Client: Which surface of the target does this nanobody cover? The target is a CopG-family ribbon-helix-helix protein from a Candidatus Bathyarchaeota archaeon.

Target sequence: MLGYNLSSKSKKDTVIITVRLPRLYVEYLDKLVENSVFMSRGECVRFAIKELINEEFQRRSRSKNLMEG

Starting nanobody: QVQLVESGGGLVQAGGSLRLSCAASGNISPLDPRGWYRQTPGSQRELVATIVLSRFSNAGNTNYVDSVKGRFTISGDNAKNTVYLQMSSLKPEDTAVYYCNLLSLDLRSKKIYKYWGQGTQVTVSS

Predicted starting complex, target first:
Amino acid sequence: MLGYNLSSKSKKDTVIITVRLPRLYVEYLDKLVENSVFMSRGECVRFAIKELINEEFQRRSRSKNLMEG
Amino acid sequence: QVQLVESGGGLVQAGGSLRLSCAASGNISPLDPRGWYRQTPGSQRELVATIVLSRFSNAGNTNYVDSVKGRFTISGDNAKNTVYLQMSSLKPEDTAVYYCNLLSLDLRSKKIYKYWGQGTQVTVSS
């Protein structure tokens, strides 16, 4: 019963990582879960990483506006 | 520090619609989570909906209490630091004071703050 269905390149293609986070950050994540902003710490982290990845793509699109010194 | 101002409440007949707005100002991040809660006399404030907006798409992360799913829609406008609650198919049991909130992590003070607006009355007549 424990496996995820990874038979396609759908939402099930995932891996588990372990990280150490500052206590304040975890307290904030827990407040988000407590207030039903996200359903879990994991969902919070996934959303934040998606925003980071999107920001990196946005930064690359604007890189030619940087001063070349 | 943070101020939240709700607007858009009022009296409406059952089956009608209202749109609430919550404008945020002060030392805020556009990505600070927002929510709508409601309260009737003699009861605790109850969750209605939450949102965290994406900076890079029109989609955000939203959640709703079951009693409003399919009838209410939370949305936001990062440029205006404003979130909205579109309420449709209103019922008399939706009558309440609606409050918006904002959660903020302040890295300088290392504290988590929960801010509330003053509330706006929604009254649904039968």

Consultant: It covers two helical stretches, around L24 to N35 and F47 to Q58, and the loop bearing S36, V37 and F38. Numbering is sequential along each chain, not an antibody scheme. Every structure and effect on binding here comes from computation, not experiment.

Client: Each mutant alters the parent sequence, the best nanobody so far. What about F56Q+K111L? In CDR2, F56 lies against target E51, N54, E55 and Q58; K111 in CDR3 has no steady contact.

Consultant: The pair is predicted to impair binding, and no reliable pose emerges. Losing the ring may matter, but the two mutations cannot be separated.

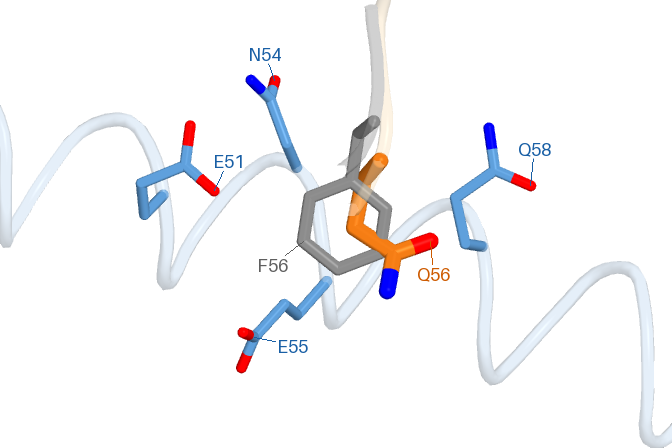
F56Q beside target E51, N54, E55 and Q58, with the old side chain gray, the new one orange and target residues blue. Dashes in these pictures mark polar contacts in a single prediction; the description keeps to bonds found in a majority of the models.

Client: And P33E? That CDR1 proline rests on target L32 and V37.

Consultant: The calculation strongly disfavors it and cannot place the nanobody with confidence. A charge probably sits badly against these hydrophobic residues, and the loop loses proline's rigidity.

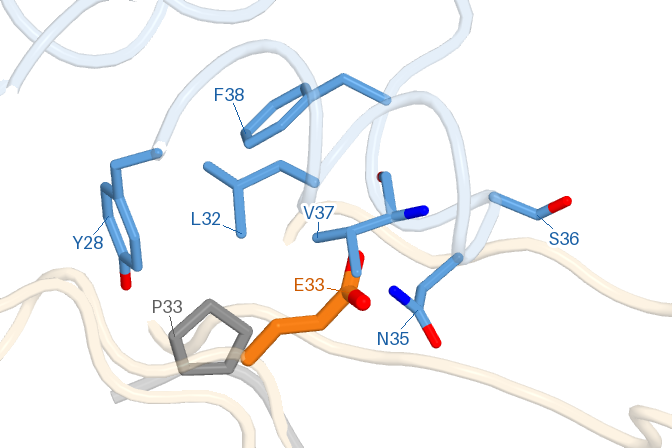
P33E laid onto the parent's pose, near target L32, N35, V37 and F38.

Client: What does V52Y+L105V do? V52 in CDR2 meets target F38 and F47; L105 in CDR3 meets L24 and Y28.

Consultant: Predicted binding is about unchanged, so the parent stays. The tyrosine also reaches target V37, while the valine keeps both contacts. Both sites seem to tolerate some change in size.

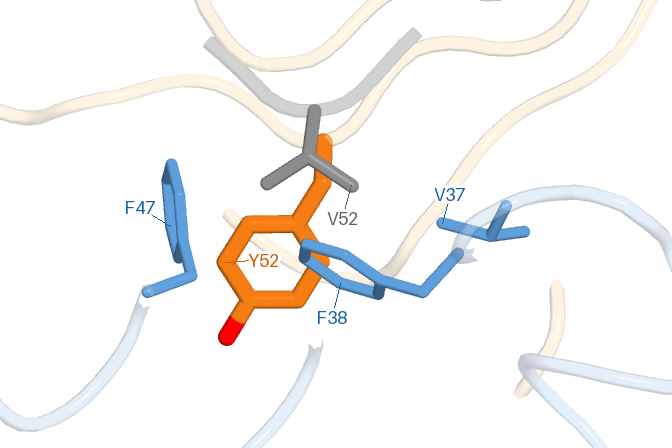
V52Y with target V37, F38 and F47.

Client: Consider L53S+S54G+L105I+L107T. Binder S54 hydrogen-bonds to target E51, L53 grazes F47, L105 covers L24 and Y28, and L107 brushes L24 and Y25.

Consultant: The calculation is indifferent, and none is kept. Isoleucine preserves the packing, but positions 53 and 107 lose touch, glycine drops the hydrogen bond, and binder R55 loses its salt bridge to target E55. New bonds from binder S57 and the F56 backbone to target E51 may compensate.

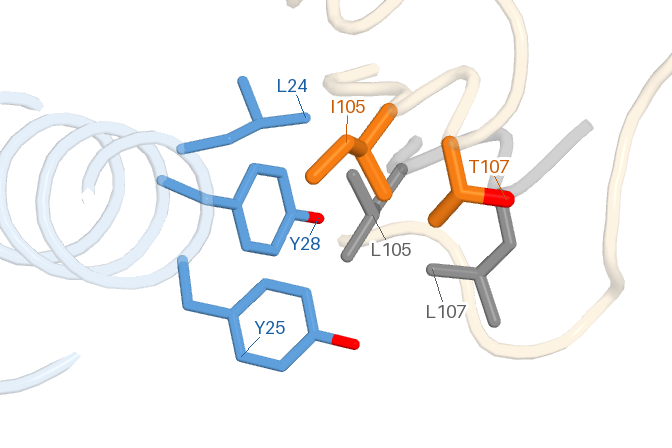
L105I and L107T near target L24, Y25 and Y28.

Client: How about L31H+V52M+F56Y+K110P? L31 in CDR1 has no steady partner, V52 touches target F38 and F47, F56 lies along E51 to Q58, and K110 in CDR3 touches L24.

Consultant: This mutant is predicted to improve binding and becomes the parent sequence. H31 hydrogen-bonds to target E51, and M52 spans L32, V37, F38 and F47. Y56 keeps target N54, E55 and Q58, and P110 keeps L24, though the R55 salt bridge disappears. The added hydrogen bond and broader packing plausibly help, but no mutation earns sole credit.

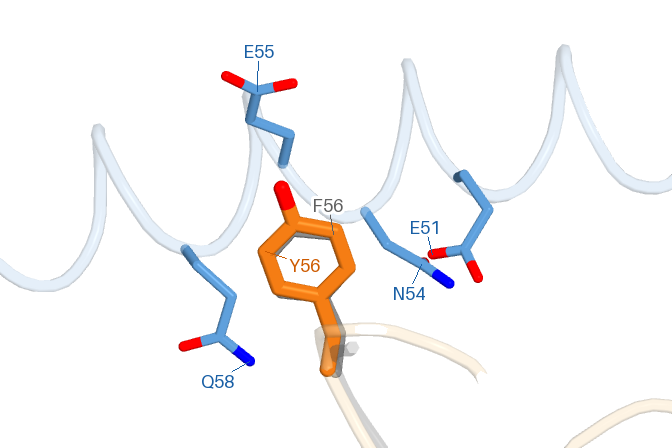
F56Y alongside target E51, N54, E55 and Q58.

Client: What happens with Y56E+L105R? Y56 leans on target N54, E55 and Q58, and L105 now on Y28.

Consultant: Predicted binding hardly moves, and the parent stands. The glutamate touches only target E55, a like charge, while the arginine still lies against Y28. The contacts don't explain why this costs so little.

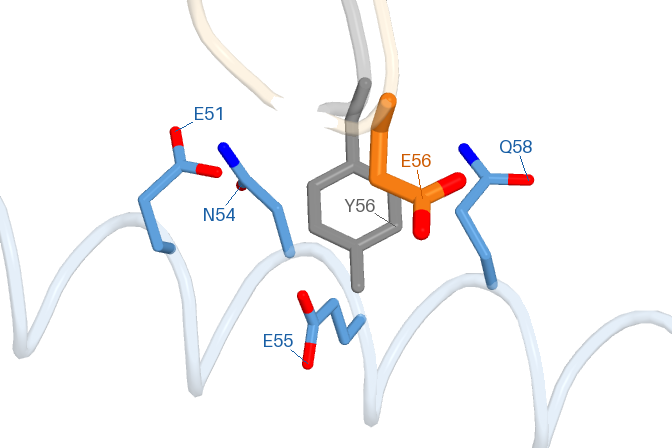
Y56E near target E51, N54, E55 and Q58.

Client: And S54T alone, at the serine bonded to target E51?

Consultant: It is disfavored by the calculation. Threonine presses against target F47 and E51 without the hydrogen bond, and binder Y56 loses target N54. The extra methyl probably crowds a tight spot.

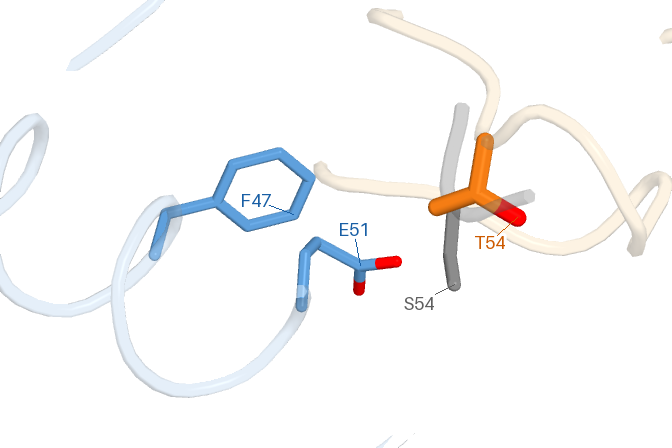
S54T next to target F47 and E51.

Client: What of R55Q? This CDR2 arginine bonds to target E51 through its backbone.

Consultant: Binding is predicted to improve, so Q55 joins the parent sequence. The backbone bond persists, and the contacts offer no clear reason for the gain. With its salt bridge already gone, arginine may have had little to offer.

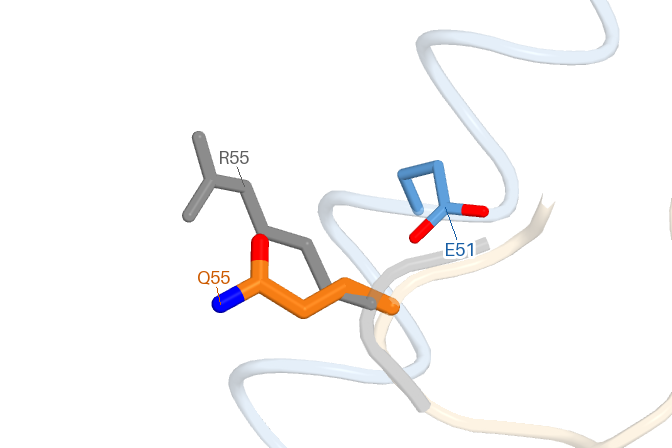
R55Q with target E51.

Client: Does Y56N matter? The ring currently contacts target E51, N54, E55 and Q58.

Consultant: The calculation rates it about level, so tyrosine stays. Asparagine hydrogen-bonds to target E55, perhaps offsetting the lost packing. A ring is apparently not essential here.

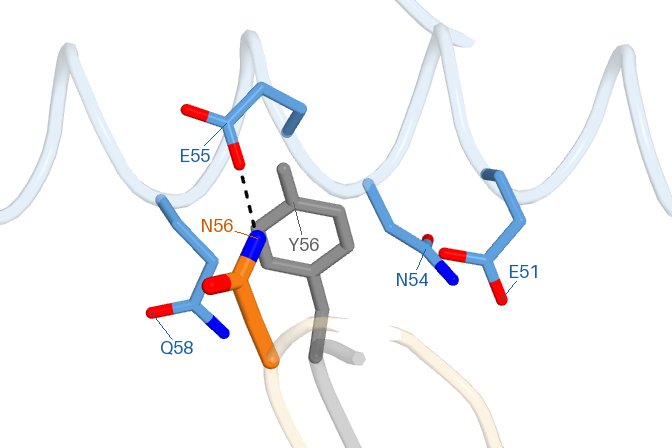
Y56N beside target E51, N54, E55 and Q58.

Client: How does S54G+I112R fare? S54 bonds to target E51, and I112 in CDR3 rests on target K31.

Consultant: Together they are predicted to impair binding. Glycine scarcely touches the target, though binder Y56 and S57 gain bonds to E51. Arginine finds no steady partner, and binder H31, M52 and P110 each lose some packing. Since S54G appeared earlier in a neutral mutant, I suspect repulsion between the arginine and target K31, but that is not isolated.

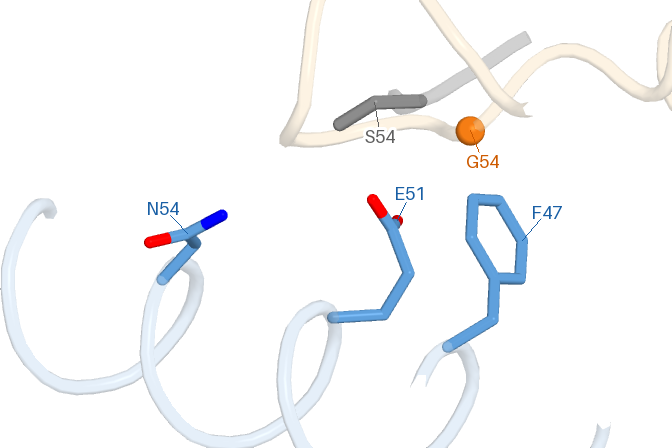
S54G near target F47, E51 and N54.

Client: And S54W, replacing that same partner of target E51?

Consultant: The predicted loss of binding is large, with no dependable pose. If threonine is already crowded there, tryptophan presumably cannot fit.

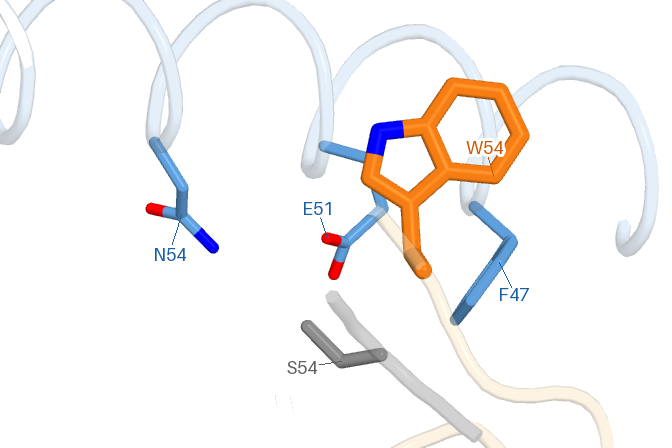
S54W with target F47, E51 and N54.

Client: What about D32N+I112V+K114N? D32 in CDR1 has no steady contact, I112 touches target K31, and K114 in CDR3 hydrogen-bonds to target N35.

Consultant: The calculation favors this mutant, and all three carry forward. Valine keeps target K31, neither asparagine makes a steady contact, and P110 loses target L24. The contacts leave the gain unexplained, although the K114 bond appears dispensable.

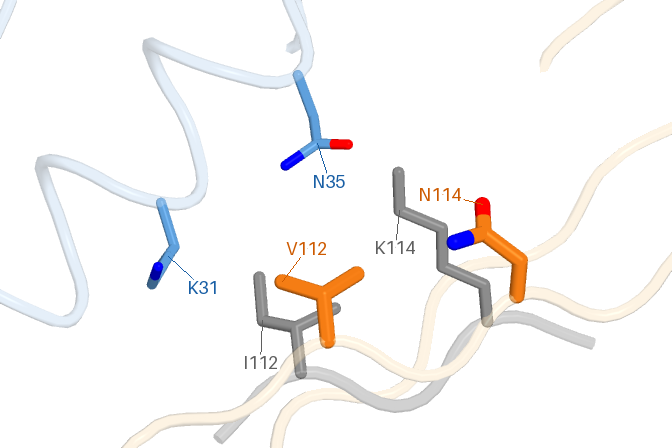
I112V and K114N near target K31 and N35.

Client: Then P110W+V112M? P110 now touches target E27, and V112 touches K31.

Consultant: An improvement in binding is predicted, making this the parent sequence. W110 lies on target L24 and hydrogen-bonds to its backbone, while its own backbone bonds to target K31. M112 covers Y28 as well as K31. The larger side chains probably cover this helix better, outweighing some packing lost by binder L105 and L107.

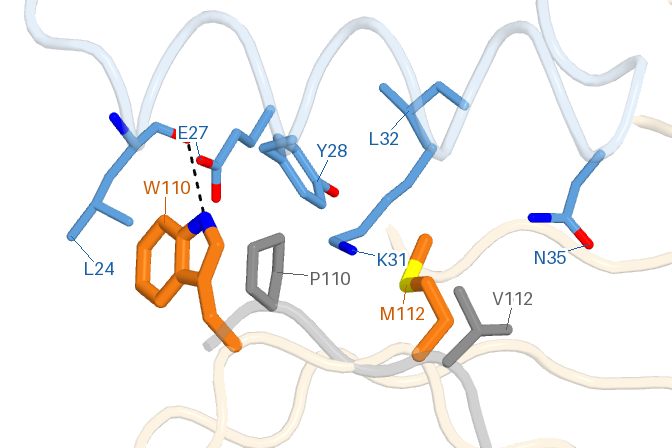
P110W and V112M with target L24, E27, Y28, K31, L32 and N35.

Client: What follows from M52F+Q55S? M52 spans target L32, V37, F38 and F47, and Q55 makes the backbone bond to E51.

Consultant: The pair is disfavored by the calculation. Both positions keep those contacts, but binder H31 stops packing against target F47 and E51. The rigid ring might displace it, though tyrosine at 52 was tolerated before H31 arrived, and the serine could also be responsible.

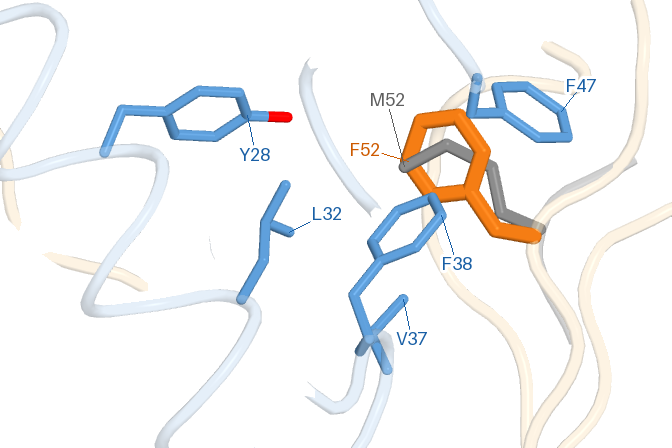
M52F among target Y28, L32, V37, F38 and F47.

Client: And L53Y+Y56F+L103Y+K111R? L53 skims target F47 and E51, Y56 lies along E51 to Q58, L103 in CDR3 touches N35, and K111 grazes target K31.

Consultant: This is predicted to impair binding severely. Positions 53 and 56 keep their contacts, and Y103 even hydrogen-bonds to target N35 and reaches V37. However, R111 loses touch, and W110 loses its backbone bond to target K31. CDR3 may shift, but the contacts scarcely account for so large a drop.

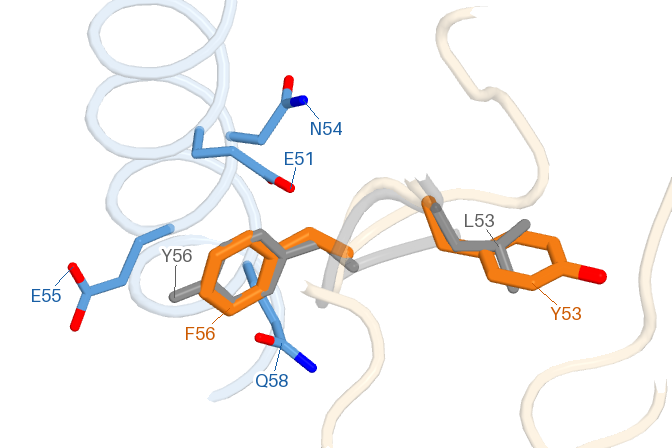
Y56F and L53Y near target E51, N54, E55 and Q58.

Client: What about S54V+Q55E+L105I? Binder S54 and the Q55 backbone bond to target E51, and L105 rests on Y28.

Consultant: The calculation heavily disfavors it, yielding no trustworthy pose. Valine is branched like threonine and lacks a hydroxyl, while the glutamate brings negative charge near target E51 and E55. Either could contribute; L105I was previously tolerated alongside other mutations.

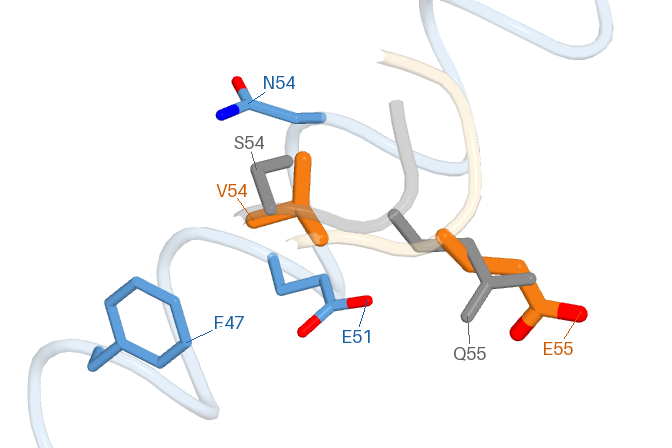
S54V and Q55E beside target F47, E51 and N54.

Client: Which design is best overall?

Consultant: The one reached with P110W+V112M. Relative to the start it carries L31H+D32N+V52M+R55Q+F56Y+K110W+I112M+K114N, and it is predicted to bind far better, with a confidently modelled interface.

Final sequence: QVQLVESGGGLVQAGGSLRLSCAASGNISPHNPRGWYRQTPGSQRELVATIMLSQYSNAGNTNYVDSVKGRFTISGDNAKNTVYLQMSSLKPEDTAVYYCNLLSLDLRSWKMYNYWGQGTQVTVSS

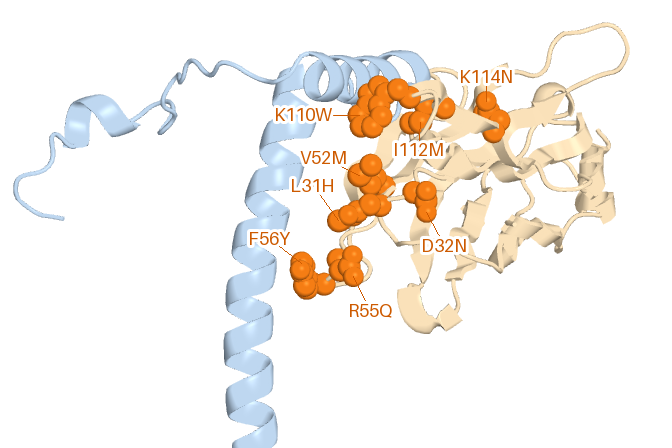
The final complex, with the target pale blue, the nanobody pale orange and side chains that differ from the start as orange spheres.

Client: So what does this target want from a binder?

Consultant: The predictions favor hydrophobic cover for target L32, V37, F38 and F47, supplied by binder P33 and M52. Binder T50, N61 and N63, never varied, hydrogen-bond to the target loop's backbone at S36 and V37. Target E51 suits uncharged hydrogen-bond donors: binder H31, a small serine at 54, and the backbone of Q55. On the helix bearing target L24, Y28 and K31, the large W110 and M112 are favored together. Binder positions 56 and 105 appear more forgiving.

Avoid glutamate at binder position 33 and branched or bulky residues at 54. Be wary, too, of arginine at 112, glutamate at 55 and added bulk at 53 or 103, although these are disfavored only in combinations.